Nanobody design against a bacterial GIY-YIG domain-containing protein

Target sequence: MKSFYAYIMASKRNGTLYVGSTSDLIKRVWEHKNKVIPGFSARYNVHILVYYEVHETYIEAARREKRFKNWCRQWKLNLIEELNPEWRDLYEEICS

Starting nanobody, numbered sequentially like the target: QVQLQESGGGLVQPGGSLRLSCAASGRTDGTKIVGWFRQAPGKGREFVASILVKSGTTDYTDSVKGRFTISRDNAKNTMYLQMNNLKPEDTATYYCARPKPGYYSLYNPELAHWGQGTQVTVSS

This is the structural model for those sequences.
């Protein structure tokens, strides 16, 4: 079964947030960490994976990305603070 | 230690309403998010709605926004999905879900505990 992801990256606790979706979360987060994705995420050094969701279809992951982009910042902070209050980088756990 | 039981499904005409319930029994401490998914025949499970346990922040897939309302009764460890203005495309088996211990979200089918599902059929 192929998985699809919606995710939130951060530059630091309560820092700049970046929302995306992908079919390969490990590769995409690596690309953010190594600044190979041009634009906003490289400019603001969004390198910590603070939240992700796994979806069964591309369409659902893309809808979640769009939903998160339409959220105000405080709603994204509520999600992060409630589910990952220490703002741990979840990258290690997805690579295991 | 936690069992999830859905109820409230049925056959309804377009424009009708149903209220789904999900009762959780056993220990629920440590649960931070709960939600509803659905699966139509021949398709994957898709996210419908979720609610954060502490803040009560809700989220919905676009196709149900404004028509469905997720809520919780903390005293009874029960979650509800009020479904109004039902359409034929809402026909599916509806599942309540919570993440397995140690996981952050309920959206990965392999990383979530699921109920057995309740059928909702919207047909004229």

Nothing here is measured experimentally; all structures and binding effects are computational predictions.

Q: Binder Asp59 in CDR2 forms salt bridges with target Arg64 and Arg67. In CDR3, Tyr104 lies against target Leu83, Asn84 and Leu90 and hydrogen-bonds to Arg88, while Ser105 grazes the target's Tyr51–Val54 strand. Are Asp59Ser, Tyr104Asp and Ser105Glu together predicted to improve or worsen binding?

A: They worsen it, and no reliable complex emerges. Removing the salt bridges and adding acids near target glutamates could both contribute. The starting design remains the reference, the best so far.

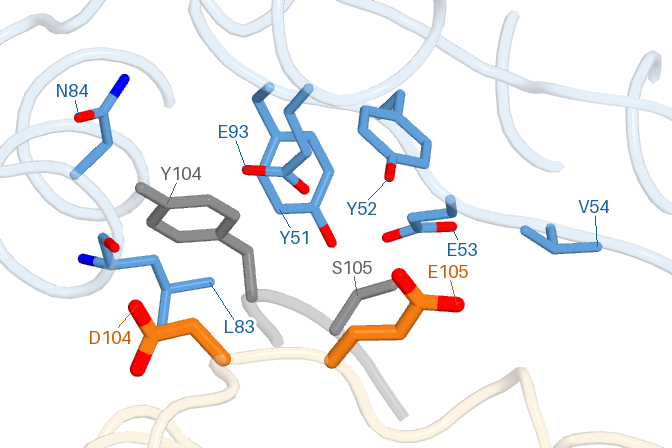
Tyr104Asp and Ser105Glu near target Tyr51–Val54, Leu83 and Glu93, with old side chains gray, new ones orange and target residues blue. Dashes in these pictures mark polar contacts in a single prediction; a bond that most other predictions lack is treated as absent in the text.

Q: Does Ser105Tyr alone, replacing that grazing serine, raise, lower or preserve predicted binding?

A: It roughly preserves it, so the reference stays. Tyr105 reaches target Leu90 as binder Tyr104 loses it, perhaps an even trade, although the loop also gains contact with target Val54.

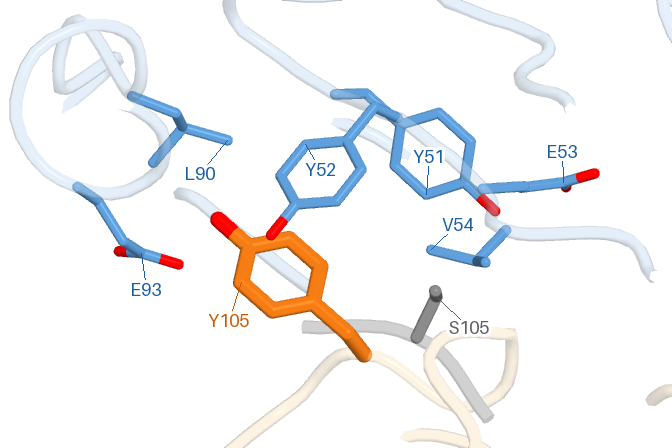
Ser105Tyr near target Tyr51–Val54 and Leu90.

Q: Binder Ser55 hydrogen-bonds to target Glu82, Thr57 brushes target Asn78, and Tyr107 rests on target Glu53, His55 and Arg64. Would Ser55Asn, Thr57Tyr and Tyr107Arg be predicted to mature affinity?

A: No, they erode it and are dropped. The binder cannot be placed confidently. An arginine beside target Arg64 may be repelled, but no swap is isolated.

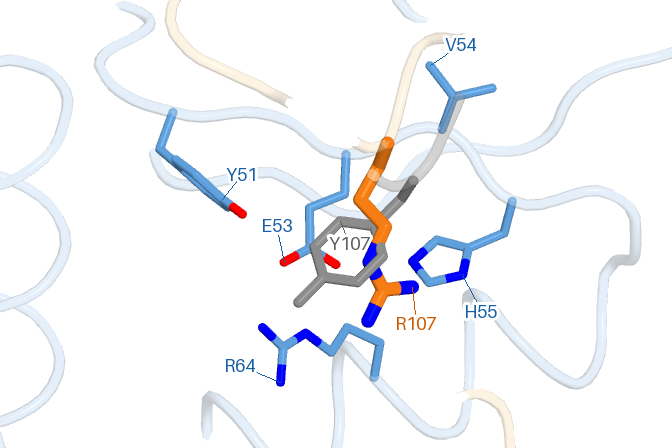
Tyr107Arg near target Glu53, His55 and Arg64.

Q: Binder Tyr104 touches target Leu83, Asn84, Arg88 and Leu90. What is the predicted consequence of Tyr104Trp for target engagement?

A: Probably stronger engagement, and this becomes the reference. Tryptophan keeps both target leucines, adds Tyr51 and Tyr52, and hydrogen-bonds to the Tyr52 backbone instead of Arg88. Its larger ring plausibly spans the gap between the target's strand and helices.

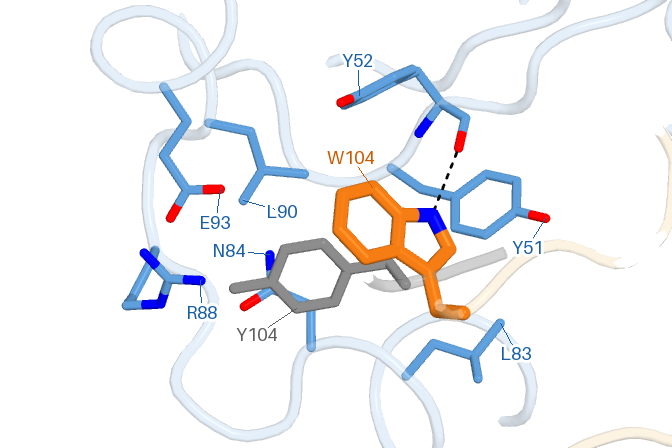
Tyr104Trp among target Tyr51, Tyr52, Leu83, Arg88 and Leu90.

Q: Binder Trp104 holds those contacts, and Ser105 now touches target Glu53. Is the predicted effect of Trp104Arg with Ser105Tyr positive, negative or null?

A: Positive, and both are kept. Arg104 stays against target Leu83 and forms a salt bridge with Glu93, while Tyr105 covers target Tyr52, Glu53 and Val54. They seem to divide the work between charge pairing and strand packing, which might explain why Ser105Tyr alone made little difference.

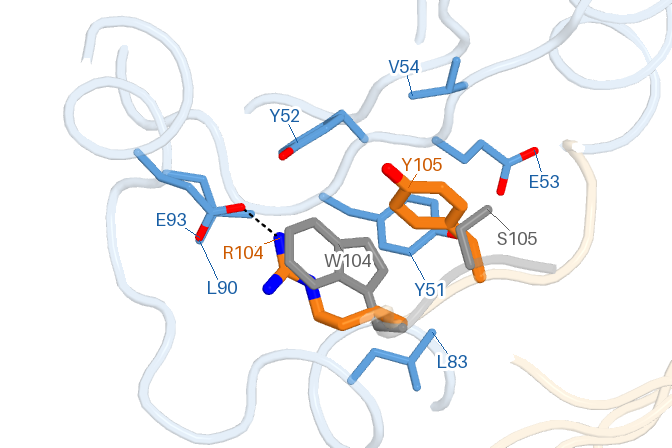
Trp104Arg and Ser105Tyr near target Tyr51–Val54, Leu83 and Glu93.

Q: Binder Lys54 in CDR2 lies against target Glu82 and hydrogen-bonds to it through the backbone. In which direction does Lys54His shift predicted affinity?

A: Downward, so lysine stays. Histidine makes the same contacts, leaving the drop unexplained, though losing a positive charge beside a glutamate may matter.

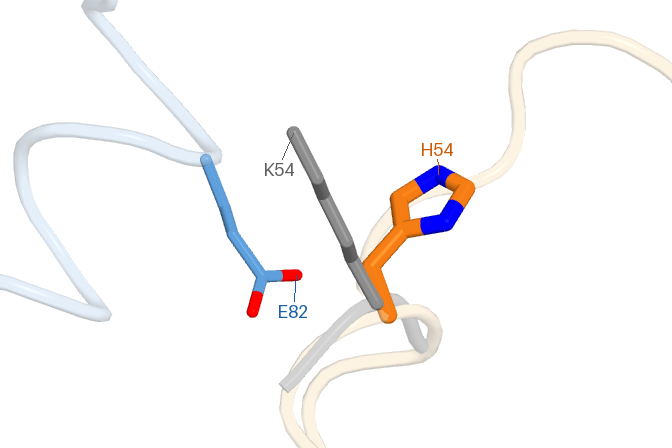
Lys54His beside target Glu82.

Q: Binder Tyr107 rests on target Glu53, His55 and Arg64, hydrogen-bonding to the arginine. Is Tyr107Ser predicted to improve or worsen binding?

A: It worsens it greatly and is dropped. Serine only hydrogen-bonds to the backbone of target Val54, and the binder also loses contacts with target Arg67, Trp71 and Glu82. In this version of the loop, nothing seems to compensate for the missing ring.

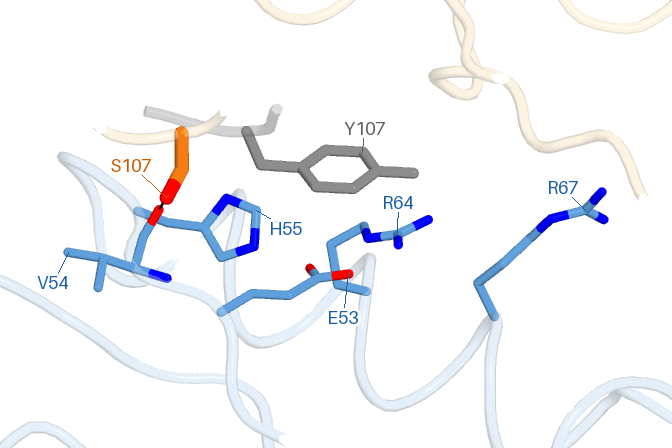
Tyr107Ser near target Glu53, Val54, His55 and Arg64.

Q: Binder Thr58 grazes target Trp71 and Trp75, Tyr107 sits as before, and Asn108 pairs backbones with target Val54. Do Thr58Lys, Tyr107Ser and Asn108Ser together raise, lower or preserve predicted binding?

A: They raise it, giving a new reference. Ser107 again bonds to the target's Val54 backbone but now also lies against Glu53 and His55. Lys58 and Ser108 make only light contact. A smaller neighbor may let Ser107 settle onto the strand, though Lys58 could also contribute. A swap that hurts alone can belong to a favorable combination.

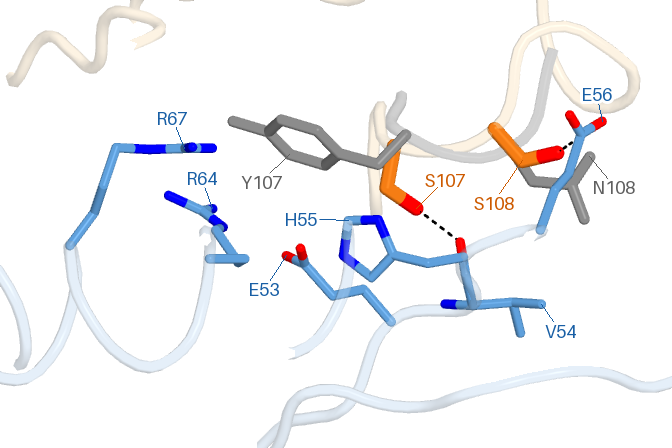
Tyr107Ser and Asn108Ser along target Glu53–Glu56.

Q: Binder Val53 skims target Glu82, Ser55 touches target Asn78 and hydrogen-bonds to Glu82, and Glu110 sits near the like-charged target Glu56. Would Val53Asn, Ser55Tyr and Glu110Tyr be predicted to mature affinity?

A: No, they erode it sharply, and the reference stands. Tyr55 reaches target Glu81 but loses the side-chain bond to Glu82, and other CDR2 contacts fall away. Asn53 and Tyr110 contribute little contact. Disturbing CDR2 probably outweighs any relief of charge repulsion.

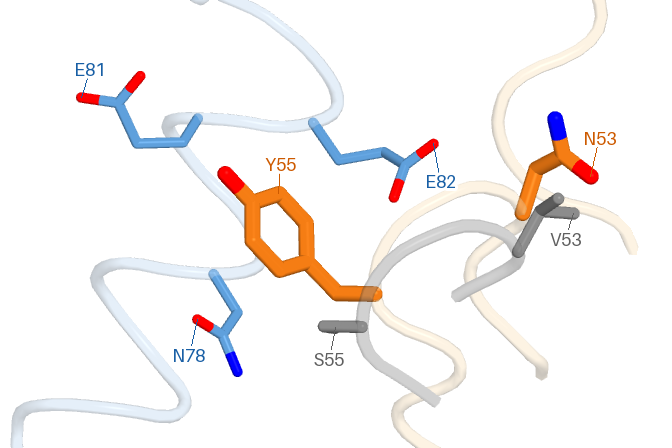
Ser55Tyr and Val53Asn near target Asn78, Glu81 and Glu82.

Q: Binder Val53 only skims target Glu82. What is the predicted consequence of Val53Trp for engagement?

A: Probably much weaker engagement, so valine stays. Tryptophan makes equally faint contact, so the interface offers no explanation. Valine may help shape CDR2.

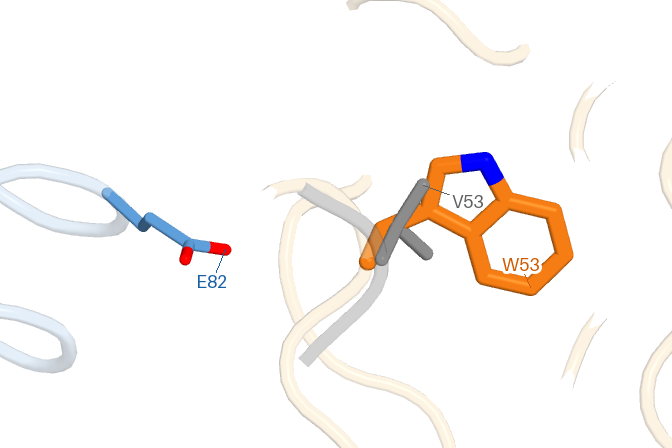
Val53Trp near target Glu82.

Q: Binder Leu52 in CDR2 nestles against target Asn78, Leu79, Glu82 and Leu83. Binder Arg104 touches target Leu83 and Leu90 and pairs with Glu93. Is the predicted effect of Leu52Met with Arg104Val positive, negative or null?

A: Strongly negative, with no dependable binding arrangement, and neither is kept. Valine cannot form the salt bridge, and methionine may fit the helix less snugly; either could be responsible.

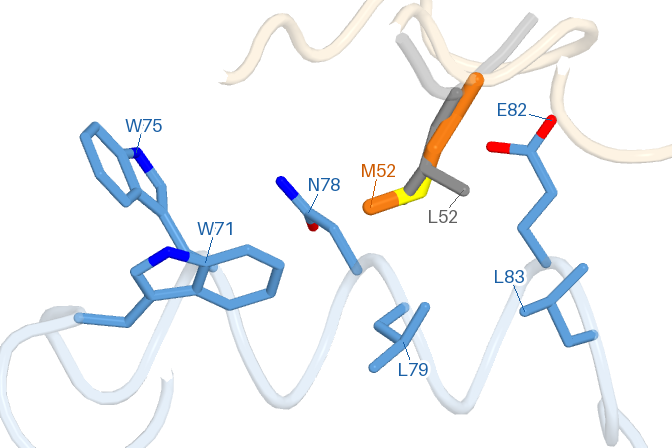
Leu52Met near target Asn78, Leu79, Glu82 and Leu83.

Q: Binder Leu52 sits on that helix, and Ser107 lies along target Glu53–His55. In which direction do Leu52Arg and Ser107Ala shift predicted affinity?

A: Steeply downward, so both are discarded. No trustworthy complex appears. A charge against target Leu79 and Leu83 is probably costly, but the loss of serine's hydroxyl may count too.

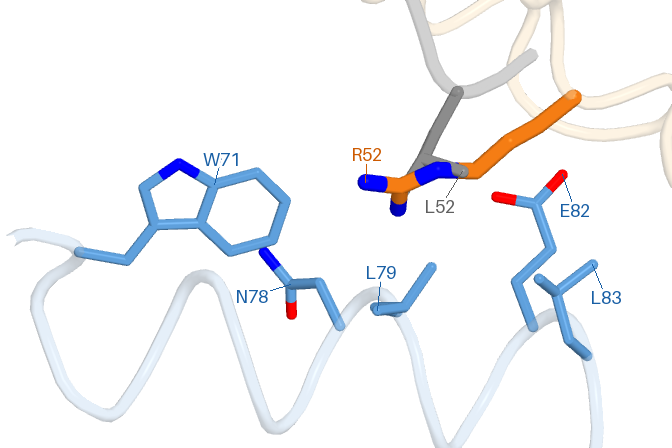
Leu52Arg near target Leu79, Glu82 and Leu83.

Q: Binder Lys58 brushes target Trp71, and Tyr105 covers target Tyr52–Val54. Are Lys58Phe and Tyr105Leu predicted to improve or worsen binding?

A: They worsen it greatly and are dropped. Phe58 just brushes target Trp75, and Leu105 has no lasting contact. Losing the ring on the strand is a plausible cause, though the swaps are not separated.

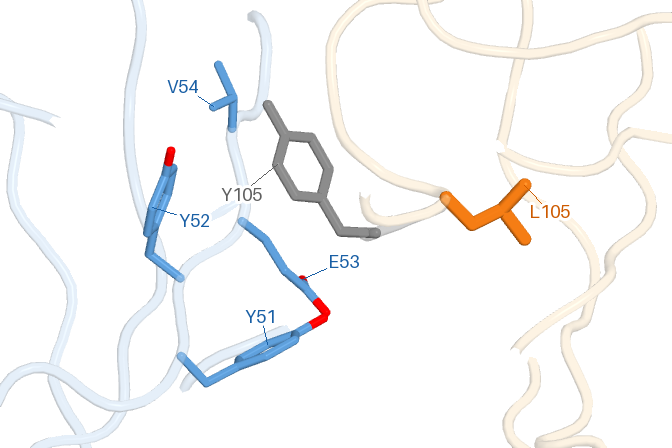
Tyr105Leu beside target Tyr51–Val54.

Q: Binder Lys32 in CDR1 touches target Leu83 and bonds to the Glu82 backbone, while binder Leu52 and Ser107 sit on the helix and strand. Do Lys32His, Leu52Tyr and Ser107Tyr raise, lower or preserve predicted binding?

A: They lower it greatly, and the reference stays. The model finds no convincing placement. Tyrosine is tolerated at 107 in earlier designs, so crowding at 52 or the loss of Lys32 is suspect, without proof.

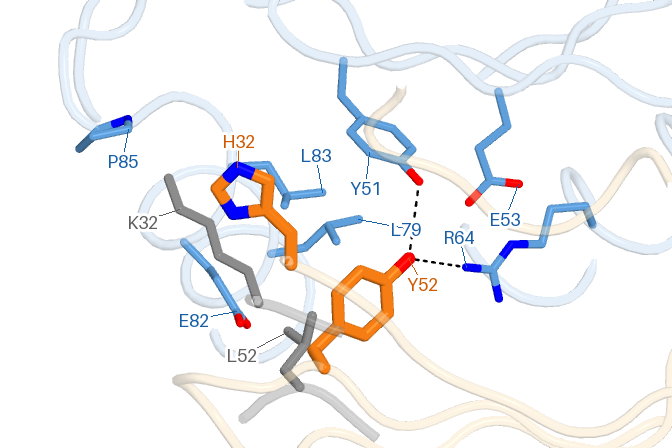
Leu52Tyr and Lys32His near target Leu79, Glu82 and Leu83.

Q: Binder Val34 in CDR1 and Leu106 in CDR3 have no steady target contact, and Pro109 grazes target Glu56. Would Val34Ala, Leu106Ile and Pro109Arg be predicted to mature affinity?

A: Yes, and all are carried forward. Arg109 hydrogen-bonds to target Glu56 through its backbone, which proline cannot do as a donor, and binder Glu110 no longer sits near that acid. Ala34 and Ile106 stay off the target but could contribute through loop shape.

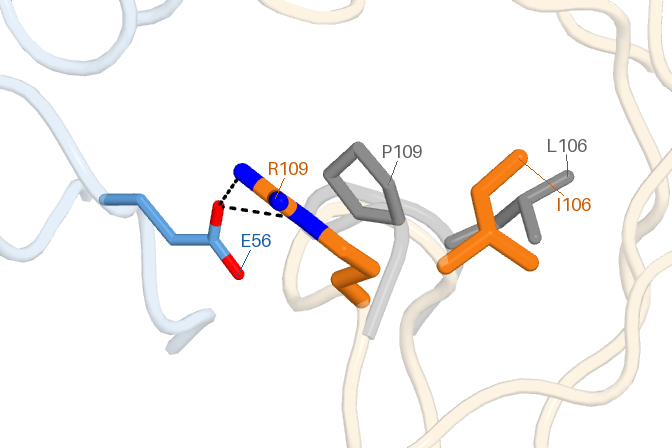
Pro109Arg and Leu106Ile, with target Glu56.

Q: Binder Leu111 in CDR3 makes no lasting target contact. What is the predicted consequence of Leu111Ser for engagement?

A: Probably stronger engagement, making this the reference. Serine also stays off the target, but binder Ser108 now lies against target Glu56, suggesting an indirect adjustment of the loop.

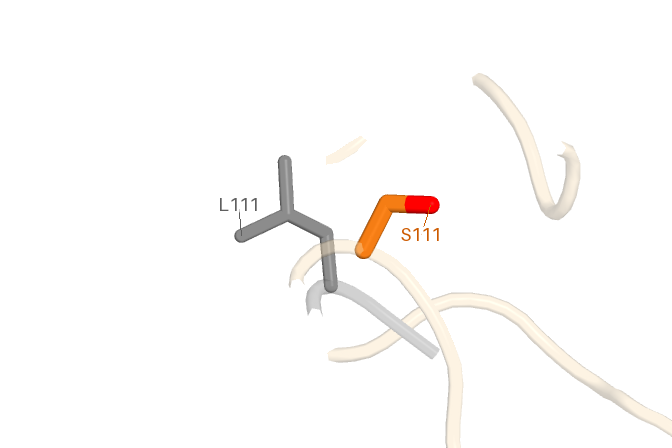
Leu111Ser, with no target residue close enough to draw.

Q: Binder Lys32 touches target Leu83, Ser55 bonds to target Glu82, and Tyr105 covers the strand. Is the predicted effect of Lys32Tyr, Ser55Asn and Tyr105Val positive, negative or null?

A: Strongly negative, and none is kept. Tyr32 retains its contact and Asn55 even adds a bond to the target's Asn78 backbone. But Val105 touches only target Glu53, and binder Leu52 loses target Asn78 and Leu83. The lost packing probably outweighs the added bond.

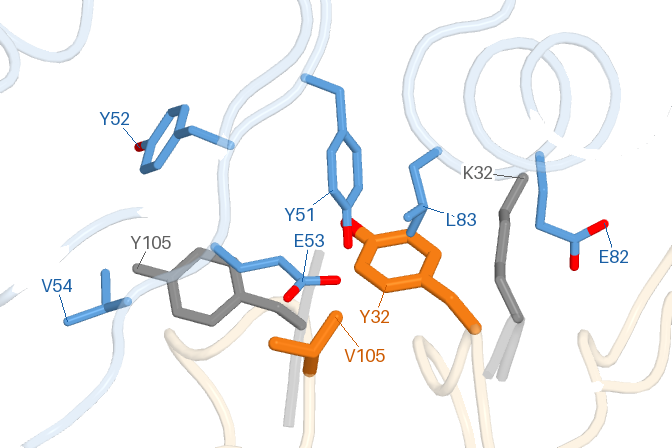
Tyr105Val and Lys32Tyr near target Tyr51–Val54, Glu82 and Leu83.

The best design overall is the reference reached with Leu111Ser, predicted to bind far better than the start. It also carries Val34Ala, Thr58Lys, Tyr104Arg, Ser105Tyr, Leu106Ile, Tyr107Ser, Asn108Ser and Pro109Arg.

Final sequence: QVQLQESGGGLVQPGGSLRLSCAASGRTDGTKIAGWFRQAPGKGREFVASILVKSGTKDYTDSVKGRFTISRDNAKNTMYLQMNNLKPEDTATYYCARPKPGYRYISSRESAHWGQGTQVTVSS

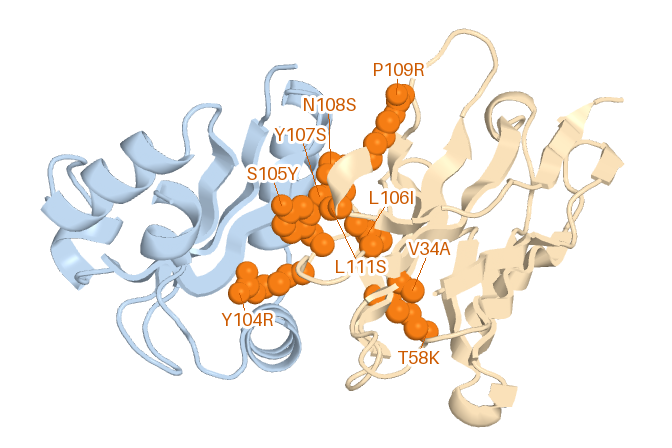
The final complex, with the target pale blue, the binder pale orange and side chains that differ from the start as orange spheres.

Against the target's Asn78–Leu83 helix, the predictions favor the original CDR2: a compact hydrophobic Leu52, Val53 beside it, and a positive Lys54 and small polar Ser55 at target Glu82. They also favor keeping binder Lys32 on target Leu83 and the acidic Asp59 paired with target Arg64 and Arg67.

In CDR3, they favor a long side chain at 104 that reaches target Leu83 and Leu90, best of all an arginine paired with target Glu93, accompanied by an aromatic Tyr105 on the strand. Small polar residues suit 107 and 108 in combination with Lys58, Arg109 forms a salt bridge with target Glu56 in the final model, and serine is preferred to leucine at 111.

The predictions argue against bulk at binder position 53, histidine at 54 and shrinking Tyr107 on its own. Replacing Leu52 or Ser55, putting acids at 104 and 105, or trading Tyr105 for an aliphatic residue also fares poorly, though that evidence comes only from combined swaps.